# Reshaping a nanobody against a TauD/TfdA-like protein

The target was a TauD/TfdA-like domain-containing protein from Actinomycetes, possibly a single domain of it. Its binding site combined helices, strands and loops, with hydrophobic patches lying among charged side chains.

Target sequence: MTPLINPPSHSILRAEVVPPYGGDTLFTNVAAVYQGLSPAVRGFIDGLRAEHRFGATLAFERSAEKIGELVRGKPLAAIHPVVRVHPETNERVVYVNQFFTKEIVDLSPRESRHILDLLFEQISRPEYSVRFKWEPGSVAFWDNRATLHLAPRDFEHLDRERVLHRITLVGDIPVGPDGRPSEPLEGQFFGAA

Starting nanobody (VHH): EVQLVESGGGLVQPGGSLRLSCTTSTSLYRLARVGWYRQAPGKQRELVASIDVFNDTNYADSMKGRFTISRDNARNTVFLEMNNLTTEDTAVYYCNADEWIGPDSYLDYWGQGTQVTVSS

Predicted complex (target, then binder):
Amino acid sequence: MTPLINPPSHSILRAEVVPPYGGDTLFTNVAAVYQGLSPAVRGFIDGLRAEHRFGATLAFERSAEKIGELVRGKPLAAIHPVVRVHPETNERVVYVNQFFTKEIVDLSPRESRHILDLLFEQISRPEYSVRFKWEPGSVAFWDNRATLHLAPRDFEHLDRERVLHRITLVGDIPVGPDGRPSEPLEGQFFGAA
Amino acid sequence: EVQLVESGGGLVQPGGSLRLSCTTSTSLYRLARVGWYRQAPGKQRELVASIDVFNDTNYADSMKGRFTISRDNARNTVFLEMNNLTTEDTAVYYCNADEWIGPDSYLDYWGQGTQVTVSS
């Protein structure tokens, strides 16, 4: 949930009921994504910042309209660095996602779209990713500051249940390579902090 | 919005072959899955084949061995190779794609369809 000023640091997911095939999760190493970019592209994005907004992507807005708009009436948005410095490892990571990253600040809408599309394409590449197969009782624990997860669409299994239990941990305010922290736009901090 | 443009349909004789193409307006890396469906007159729309971001494929049982789905990431295009066609393969073929809008949430898009007619 990167629209939060302090997005979750870790997530734990336990599978209770999973279909016999399908439903795998892709986990992408976003530090590897950063290192896989050319030095010129890394230098360009190191100082960029982006707005993350709940319900702000075109795809999400269309989904909300089609499904009867059961999800939102509360605005939630923050400005985060496009490149985040991991607070424990000091690695640089590409810190955008196609779910919540609306636009890069101080670029034209067209420029922002093309830069984000380039980064989203890198995030989905198999060479930066692992495929995790869920079985009943599987537990996955991951660091959201160093990974991005994507679930393939579970196709043709309407009579198959998928029951997973999720816990998230409160995270820090992201910081970019220049030491500049994220800024809130709308909404509250996650947790009691 | 993702736009899907099908091409390659047409008239073909029984036993013939066709290659359908679906070109997407966005990178295939942003799409969880791209698939082909077909609908014959008076019948329900049915899955033909699908391919995900990992190149894992799924085929309807009746198409196994005759149809091959593939993707060209550089050209944002998904292909359906159809071999040994019969009159029962006559249908409108639709491209469908799923775009992630959350880690396990999707928005799907449909193309306009391309007609495939198998007759002598």
């Amino acid at each position: 949930m990167t629209p939060l000023i302090n997005p979750p640091s870790h997530s734990i997911l336990r599978a209770e009921v999973v279909p016999p095939y399908g439903g795998d999760t892709l986990f992408t190493n976003v530090a590897a994504v950063y290192q896989g970019l050319s030095p010129a592209v890394r230098g360009f994005i190191d100082g960029l910042r982006a707005e993350h907004r709940f319900g702000a992507t075109l795809a999400f807005e269309r989904s909300a309209e089609k499904i009867g708009e059961l999800v939102r009436g509360k605005p939630l948005a923050a400005i985060h660095p496009v490149v985040r410095v991991h607070p424990e490892t000091n690695e640089r990571v590409v810190y955008v996602n196609q779910f919540f990253t609306k636009e890069i600040v101080d670029l034209s809408p067209r420029e922002s779209r093309h830069i984000l599309d380039l980064l989203f394409e890198q995030i989905s590449r198999p060479e930066y990713s692992v495929r995790f197969k869920w079985e009943p009782g599987s537990v996955a624990f991951w660091d959201n500051r160093a990974t991005l997860h994507l679930a393939p669409r579970d196709f043709e299994h309407l009579d198959r249940e998928r029951v997973l239990h999720r816990i998230t941990l409160v995270g820090d305010i992201p910081v970019g390579p220049d030491g500049r922290p994220s800024e809130p736009l709308e909404g509250q901090f996650f947790g009691a902090a | 919005e993702v736009q899907l443009v099908e091409s390659g349909g047409g008239l073909v004789q029984p036993g013939g072959s066709l290659r359908l193409s679906c070109t997407t307006s966005t990178s295939l890396y942003r799409l969880a899955r791209v698939g082909w469906y077909r609908q014959a007159p008076g019948k329900q729309r049915e899955l033909v084949a699908s391919i995900d971001v990992f190149n894992d494929t799924n085929y309807a049982d009746s198409m196994k061995g005759r149809f091959t789905i593939s993707r060209d990431n550089a050209r944002n295009t998904v292909f359906l190779e159809m071999n040994n066609l019969t009159t029962e393969d006559t249908a409108v073929y639709y491209c469908n794609a799923d775009e992630w809008i959350g880690p396990d949430s999707y928005l799907d898009y449909w193309g306009q369809g391309t007609q495939v007619t198998v007759s002598s």

All structures were modelled, and all outcomes were computed from those models rather than measured. Numbering runs sequentially along each chain, not by an antibody scheme. Each step swapped binder residues in the parent sequence, the best design at that point.

## 1. Arg30

In CDR1, arginine 30, which only grazed target Gln98 and Phe120, was changed to leucine. The variant scored below the parent sequence and had no reliable pose. Such faint original contacts did not explain the loss.

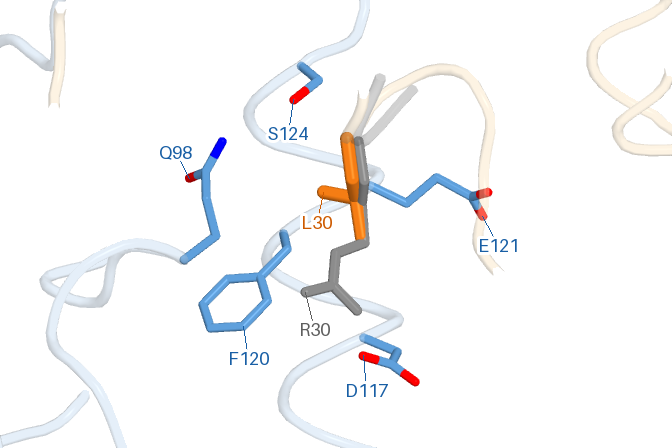
Arginine 30 (gray) to leucine (orange), with target residues including Gln98, Phe120 and Glu121 in blue. Here and below, any dashes link polar atoms that lie close in one sampled model; some don't hold up in repeat predictions, and the text doesn't count them.

## 2. Asp98

This step changed aspartate 98 to tryptophan in CDR3, where the aspartate formed a salt bridge with target Arg153. The swap was predicted to be tolerated but brought no gain and was not kept. The pose shifted and the tryptophan rested against target Asp154, while binder Tyr29 and Phe54 found new contacts that may have offset the lost bridge.

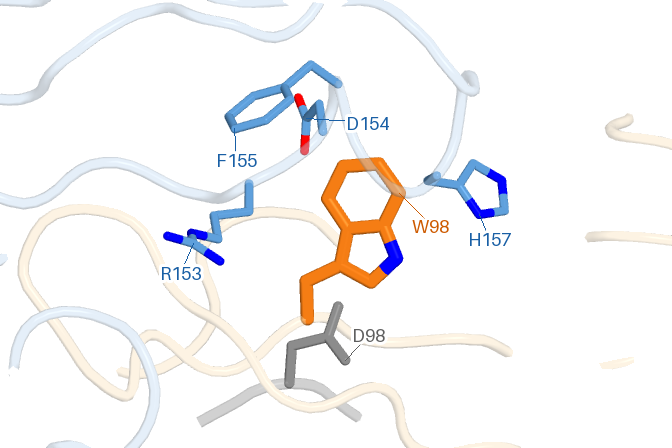
Aspartate 98 to tryptophan, with target Arg153, Asp154 and Phe155.

## 3. Ser27, Ile101 and Tyr106

Serine 27 to threonine in CDR1 accompanied isoleucine 101 to phenylalanine and tyrosine 106 to threonine in CDR3. Ser27 had no steady partner, Ile101 touched target Ala59 and Phe60, and Tyr106 hydrogen-bonded to the target backbone from Ala151 to Arg153. The predicted effect was negative, with no dependable pose. Threonine may have been too short to replace Tyr106, although no swap was isolated.

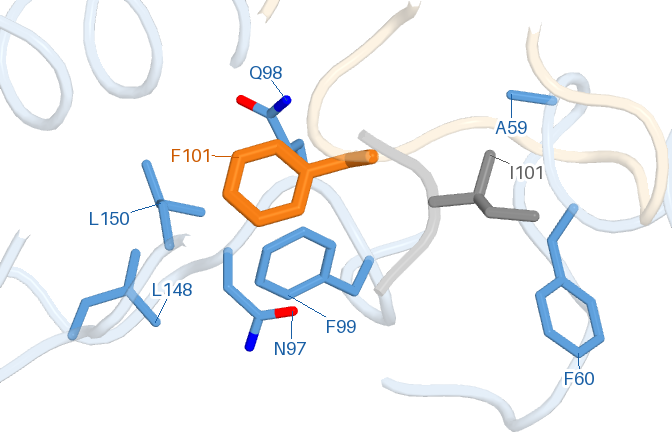
Isoleucine 101 to phenylalanine, overlaid on the earlier pose, with target Ala59, Phe60 and Phe99.

## 4. Gly102

Glycine 102, which brushed target Phe99 from CDR3, was changed to isoleucine. The variant was expected to be a weaker binder and could not be placed confidently. Glycine permits backbone turns that branched residues resist, so the loop may have lost its shape.

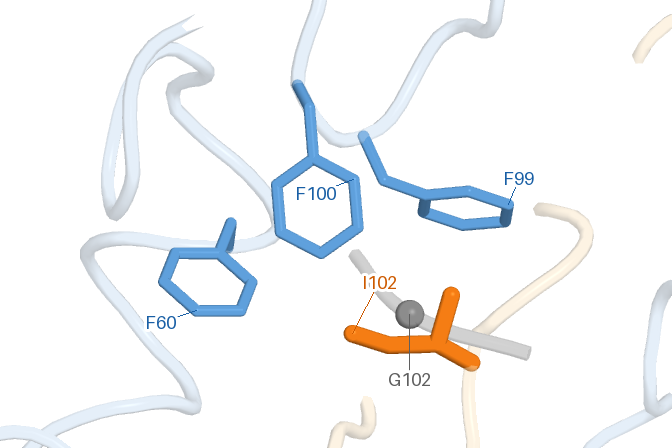
Glycine 102 to isoleucine, with target Phe60, Phe99 and Phe100.

## 5. Asp56, Thr57 and Leu107

The swaps were aspartate 56 to glutamate and threonine 57 to lysine in CDR2, plus leucine 107 to tyrosine in CDR3. Asp56 formed a salt bridge with target Arg131, Thr57 had no steady contact, and Leu107 lay against target Ala59 and Ser63. The variant scored about level with the parent sequence, which stayed.

In a shifted pose, glutamate preserved the bridge, as its matching charge allowed. The other new side chains made no steady contact, but CDR1 gained some, perhaps compensating.

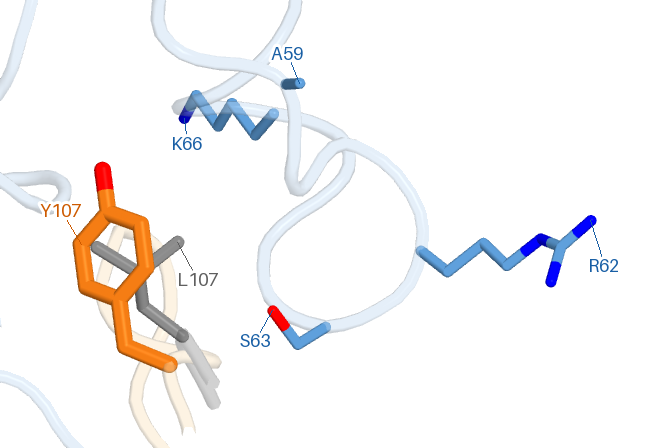
Leucine 107 to tyrosine, with target Ala59, Arg62 and Ser63.

## 6. Tyr29, Arg33 and Asp56

In CDR1, tyrosine 29 to phenylalanine and arginine 33 to aspartate joined the CDR2 swap aspartate 56 to arginine. Tyr29 touched target Glu121 and Ser124, Arg33 touched target Phe155, and Asp56 paired with target Arg131. The combination was predicted to be damaging, and its pose was uncertain. Facing target Arg131 with another positive charge was one plausible cause.

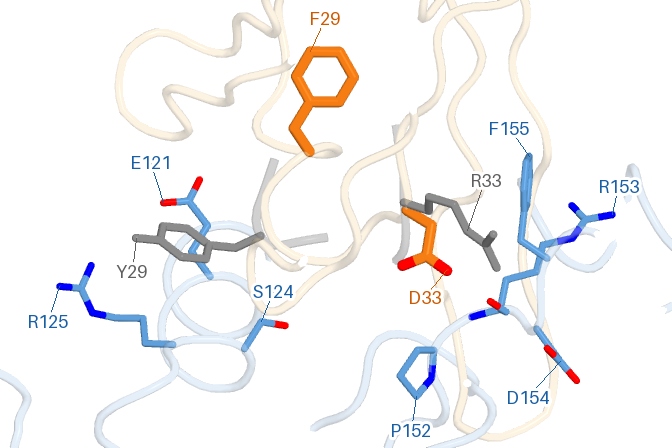
Tyrosine 29 to phenylalanine and arginine 33 to aspartate, overlaid on the earlier pose, with target Glu121, Ser124 and Phe155.

## 7. Asp98, Trp100 and Pro103

CDR3 received aspartate 98 to leucine, tryptophan 100 to valine and proline 103 to isoleucine. Asp98 paired with target Arg153, and Trp100 contacted target Gln98, Phe99 and Leu150. Pro103 sat against target Phe99 and His149, its backbone hydrogen-bonded to that of target Ala151.

The variant scored below the parent sequence, with no convincing pose. Losing both a broad aromatic surface and proline's rigidity may have spoiled the loop's fit.

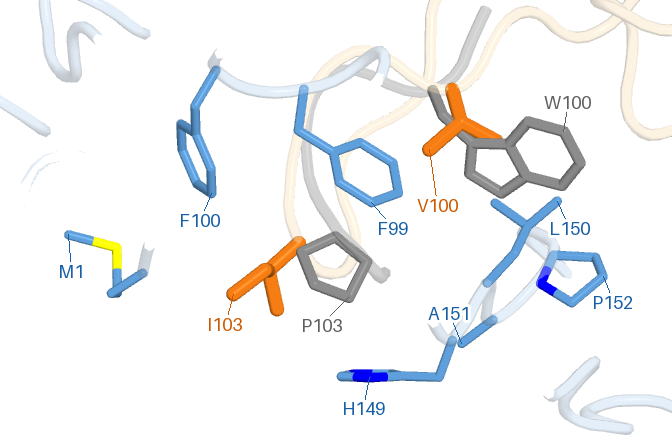
Proline 103 to isoleucine and tryptophan 100 to valine, with target Phe99, His149 and Leu150.

## 8. Gly102

Glycine 102, in light contact with target Phe99, was changed to leucine. The predicted effect was probably negative, and the binding geometry was unresolved. As with isoleucine, this part of CDR3 may have lacked the room or flexibility for a bulky residue.

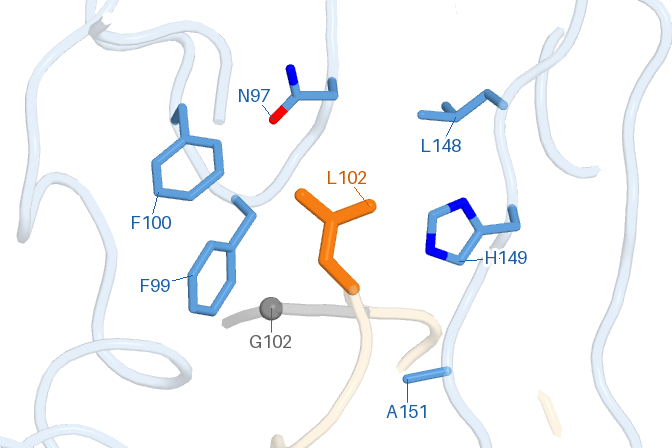
Glycine 102 to leucine, with target Phe99, Phe100 and His149.

## 9. Asp98, Glu99 and Ser105

This step combined aspartate 98 to serine, glutamate 99 to leucine and serine 105 to threonine in CDR3. Asp98 paired with target Arg153, Glu99 grazed target Ala59, and Ser105 had no steady partner. The variant was expected to be a far stronger binder and became the parent sequence.

Ser98 held target Arg153 through a hydrogen bond, while Leu99 and Thr105 made no steady contact. Elsewhere, binder Ser27 and Arg30 engaged target Glu121. Removing neighbouring negative charges may have helped the loop settle, but no single swap could be credited.

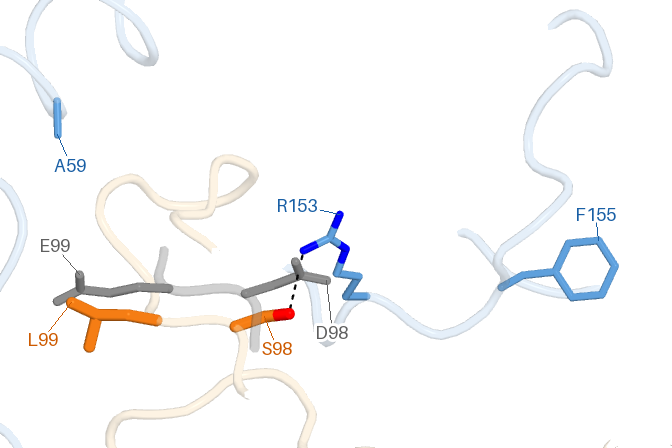
Aspartate 98 to serine and glutamate 99 to leucine, with target Ala59, Arg153 and Phe155.

## 10. Arg33, Asp52 and Trp100

Every CDR changed: arginine 33 to tyrosine, aspartate 52 to tryptophan and tryptophan 100 to alanine. Arg33 hydrogen-bonded to the backbone of target Arg153 and lay near target Arg131, the salt-bridge partner of Asp52. Trp100 contacted target Leu26, Ser124, Leu150 and Ala151.

The set was predicted to be severely damaging. The pose moved, leaving Tyr33 without a steady partner, Trp52 against target Pro152 and Ala100 against target Phe99. Alanine's inability to cover the same hydrophobic surface likely contributed.

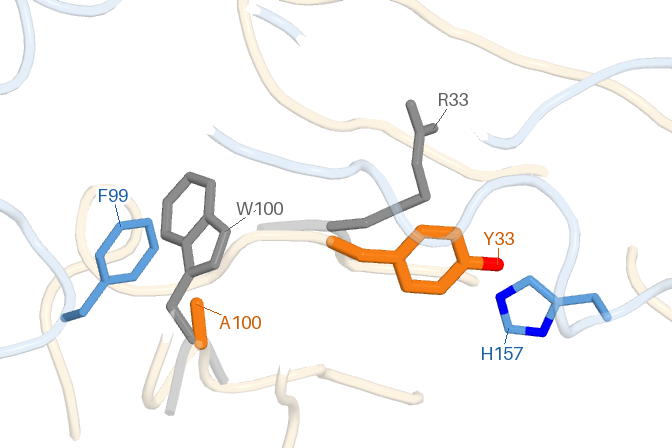
Tryptophan 100 to alanine and arginine 33 to tyrosine, with the old binder overlaid on the new pose beside target Phe99 and His157.

## 11. Asp52

In CDR2, aspartate 52, salt-bridged to target Arg131, was changed to serine. The swap was predicted to be advantageous and was carried forward. Serine made no steady contact, but the pose shifted: binder Ser27 traded target Glu121 for Asp117, and binder Tyr29 gained packing against target Asp117 and Phe120. Releasing the bridge may have let CDR1 sit better along that helix.

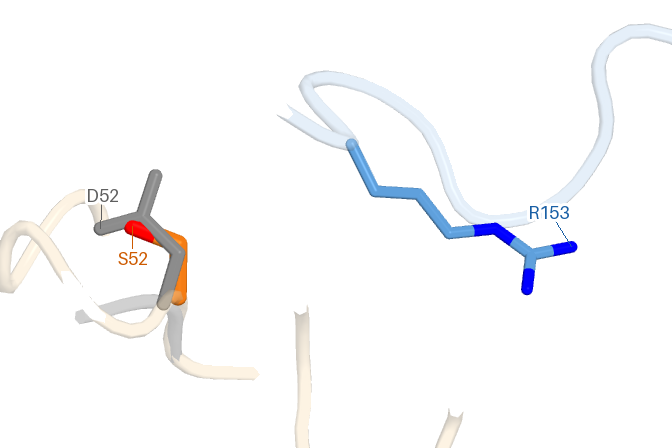
Aspartate 52 to serine, with the old binder overlaid on the new pose beside target Arg153.

## 12. Ser27

Serine 27, now hydrogen-bonded to target Asp117, was changed to leucine. The variant scored far below the parent sequence and lacked a reliable pose. Leucine's side chain cannot donate that bond, and its greasy bulk probably suited the carboxylate poorly.

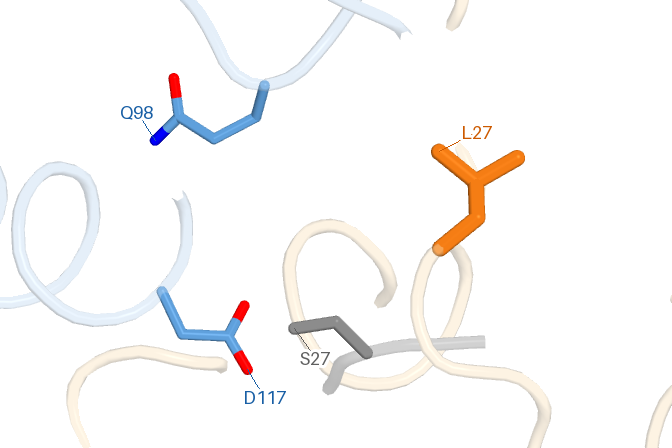
Serine 27 to leucine, overlaid on the earlier pose, with target Gln98 and Asp117.

## 13. Arg30

The swap was arginine 30 to tyrosine. The arginine hydrogen-bonded to the backbones of target Gln98 and Thr101 and leaned on target Phe120. The predicted effect was negative. Tyrosine still touched these residues but lost the bond to Gln98, suggesting that its hydroxyl could not match arginine's spread of hydrogen-bond donors.

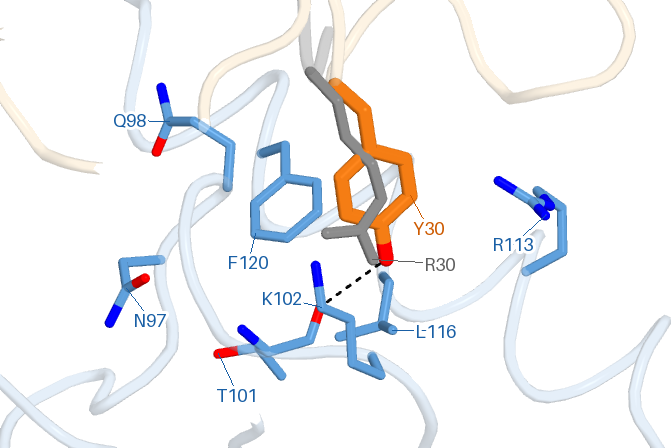
Arginine 30 to tyrosine, with target Gln98, Thr101 and Phe120.

## 14. Phe54, Pro103 and Asp108

Phenylalanine 54 to leucine in CDR2 came with proline 103 to arginine and aspartate 108 to threonine in CDR3. Phe54 covered target Leu26, Ser124, Leu150 and Pro152. Pro103 met target Phe99, Phe100, His149 and Ala151, while Asp108 formed a salt bridge with target Arg153.

The variant was expected to be a much weaker binder. Leu54 retained only target Leu26 and Ser124, and Thr108 replaced the bridge with a hydrogen bond. Arg103 bonded to target His149 but lost the other contacts and approached target Arg166. Reduced packing and charge repulsion may both have mattered.

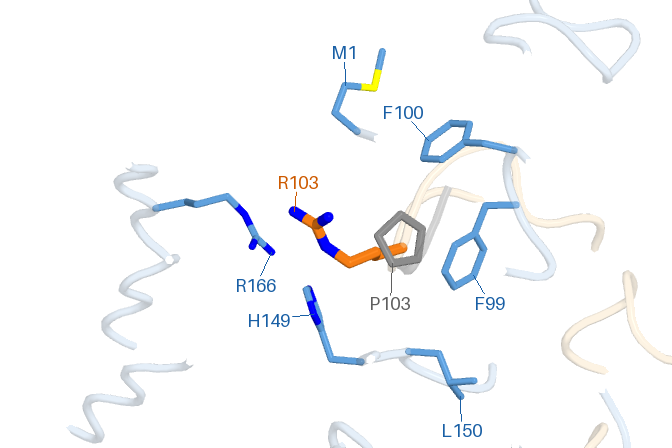
Proline 103 to arginine, with target Phe99, His149 and Arg166.

## 15. Ser27, Tyr29 and Asp104

This step changed serine 27 to alanine and tyrosine 29 to lysine in CDR1, and aspartate 104 to glutamine in CDR3. Ser27 bonded to target Asp117, Tyr29 lay across target Asp117, Phe120 and Glu121, and Asp104 skimmed target Ala151 and Arg166. The predicted effect was strongly negative, with no trustworthy pose. Without the serine hydroxyl and tyrosine ring, CDR1 may have lost its hold on the helix.

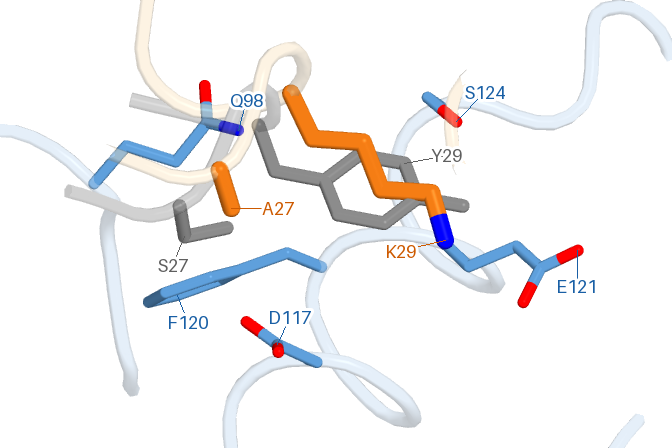
Tyrosine 29 to lysine and serine 27 to alanine, with target Asp117, Phe120 and Glu121.

## 16. Ser98

In CDR3, serine 98, hydrogen-bonded to target Arg153, was changed to glutamine. The predicted effect was neutral, so serine stayed. Glutamine kept that bond and reached the backbone of target Glu156, but binder Asp108 lost its salt bridge to target Arg153, possibly cancelling the gain.

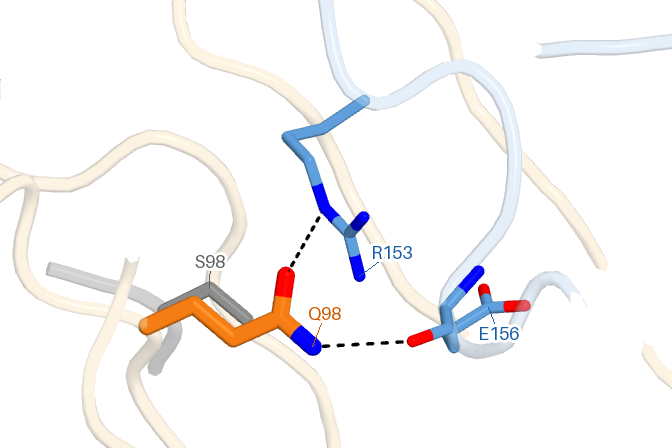
Serine 98 to glutamine, with target Arg153 and Glu156.

## 17. Tyr29, Arg30 and Pro103

The swaps were tyrosine 29 to asparagine, arginine 30 to leucine and proline 103 to tryptophan. Both CDR1 residues touched target Phe120, Arg30 also bonded to the target backbone, and Pro103 nestled against target Phe99, Phe100 and His149. The variant scored far below the parent sequence and could not be positioned reliably. Disturbing anchors in CDR1 and CDR3 together was the likely cause.

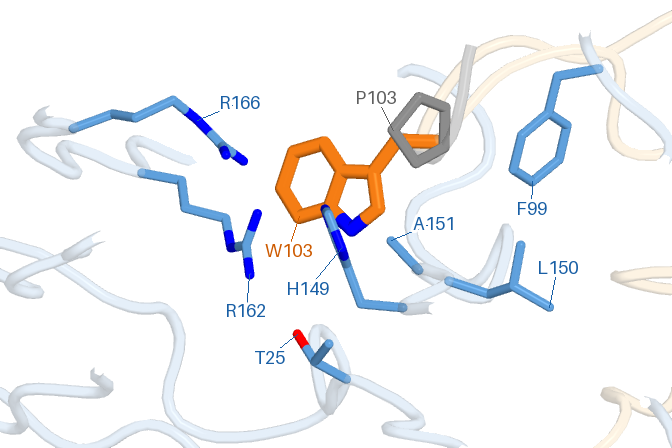
Proline 103 to tryptophan, with target Phe99, His149 and Ala151.

## What the predictions favored

The best design came from step 11 and was expected to be a far stronger binder than the start. It carried aspartate 52 to serine, aspartate 98 to serine, glutamate 99 to leucine and serine 105 to threonine.

Final sequence: EVQLVESGGGLVQPGGSLRLSCTTSTSLYRLARVGWYRQAPGKQRELVASISVFNDTNYADSMKGRFTISRDNARNTVFLEMNNLTTEDTAVYYCNASLWIGPDTYLDYWGQGTQVTVSS

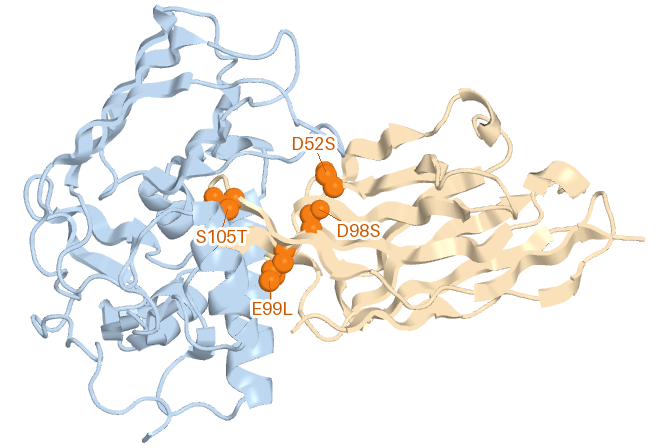
The final complex, with the target pale blue, the binder pale orange and side chains that differ from the start as orange spheres.

In CDR1, the predictions favored a small hydrogen-bond donor at position 27 for target Asp117, an aromatic ring at 29 against the same helix, and arginine at 30 for the target backbone at Gln98 and Thr101. The hydrophobic surface around target Phe99 and Leu150 suited aromatic Phe54 and Trp100 and compact Pro103, with glycine preferred at binder position 102.

Polar contacts completed the modelled interface. Target Arg153 was met by binder Arg33, Tyr106, Asp108 and a neutral polar residue at 98. Arg33 also paired with target Glu156, and an acid at binder position 56 matched target Arg131. Support was most direct at positions 27, 30, 52, 98 and 102, which were swapped alone.

The predictions argued against bulk at binder positions 27 and 102, shrinking the aromatic anchors, and placing positive charges beside target Arg131 or Arg166. They did not favor keeping every salt bridge, since the best design gave up those at binder positions 52 and 98.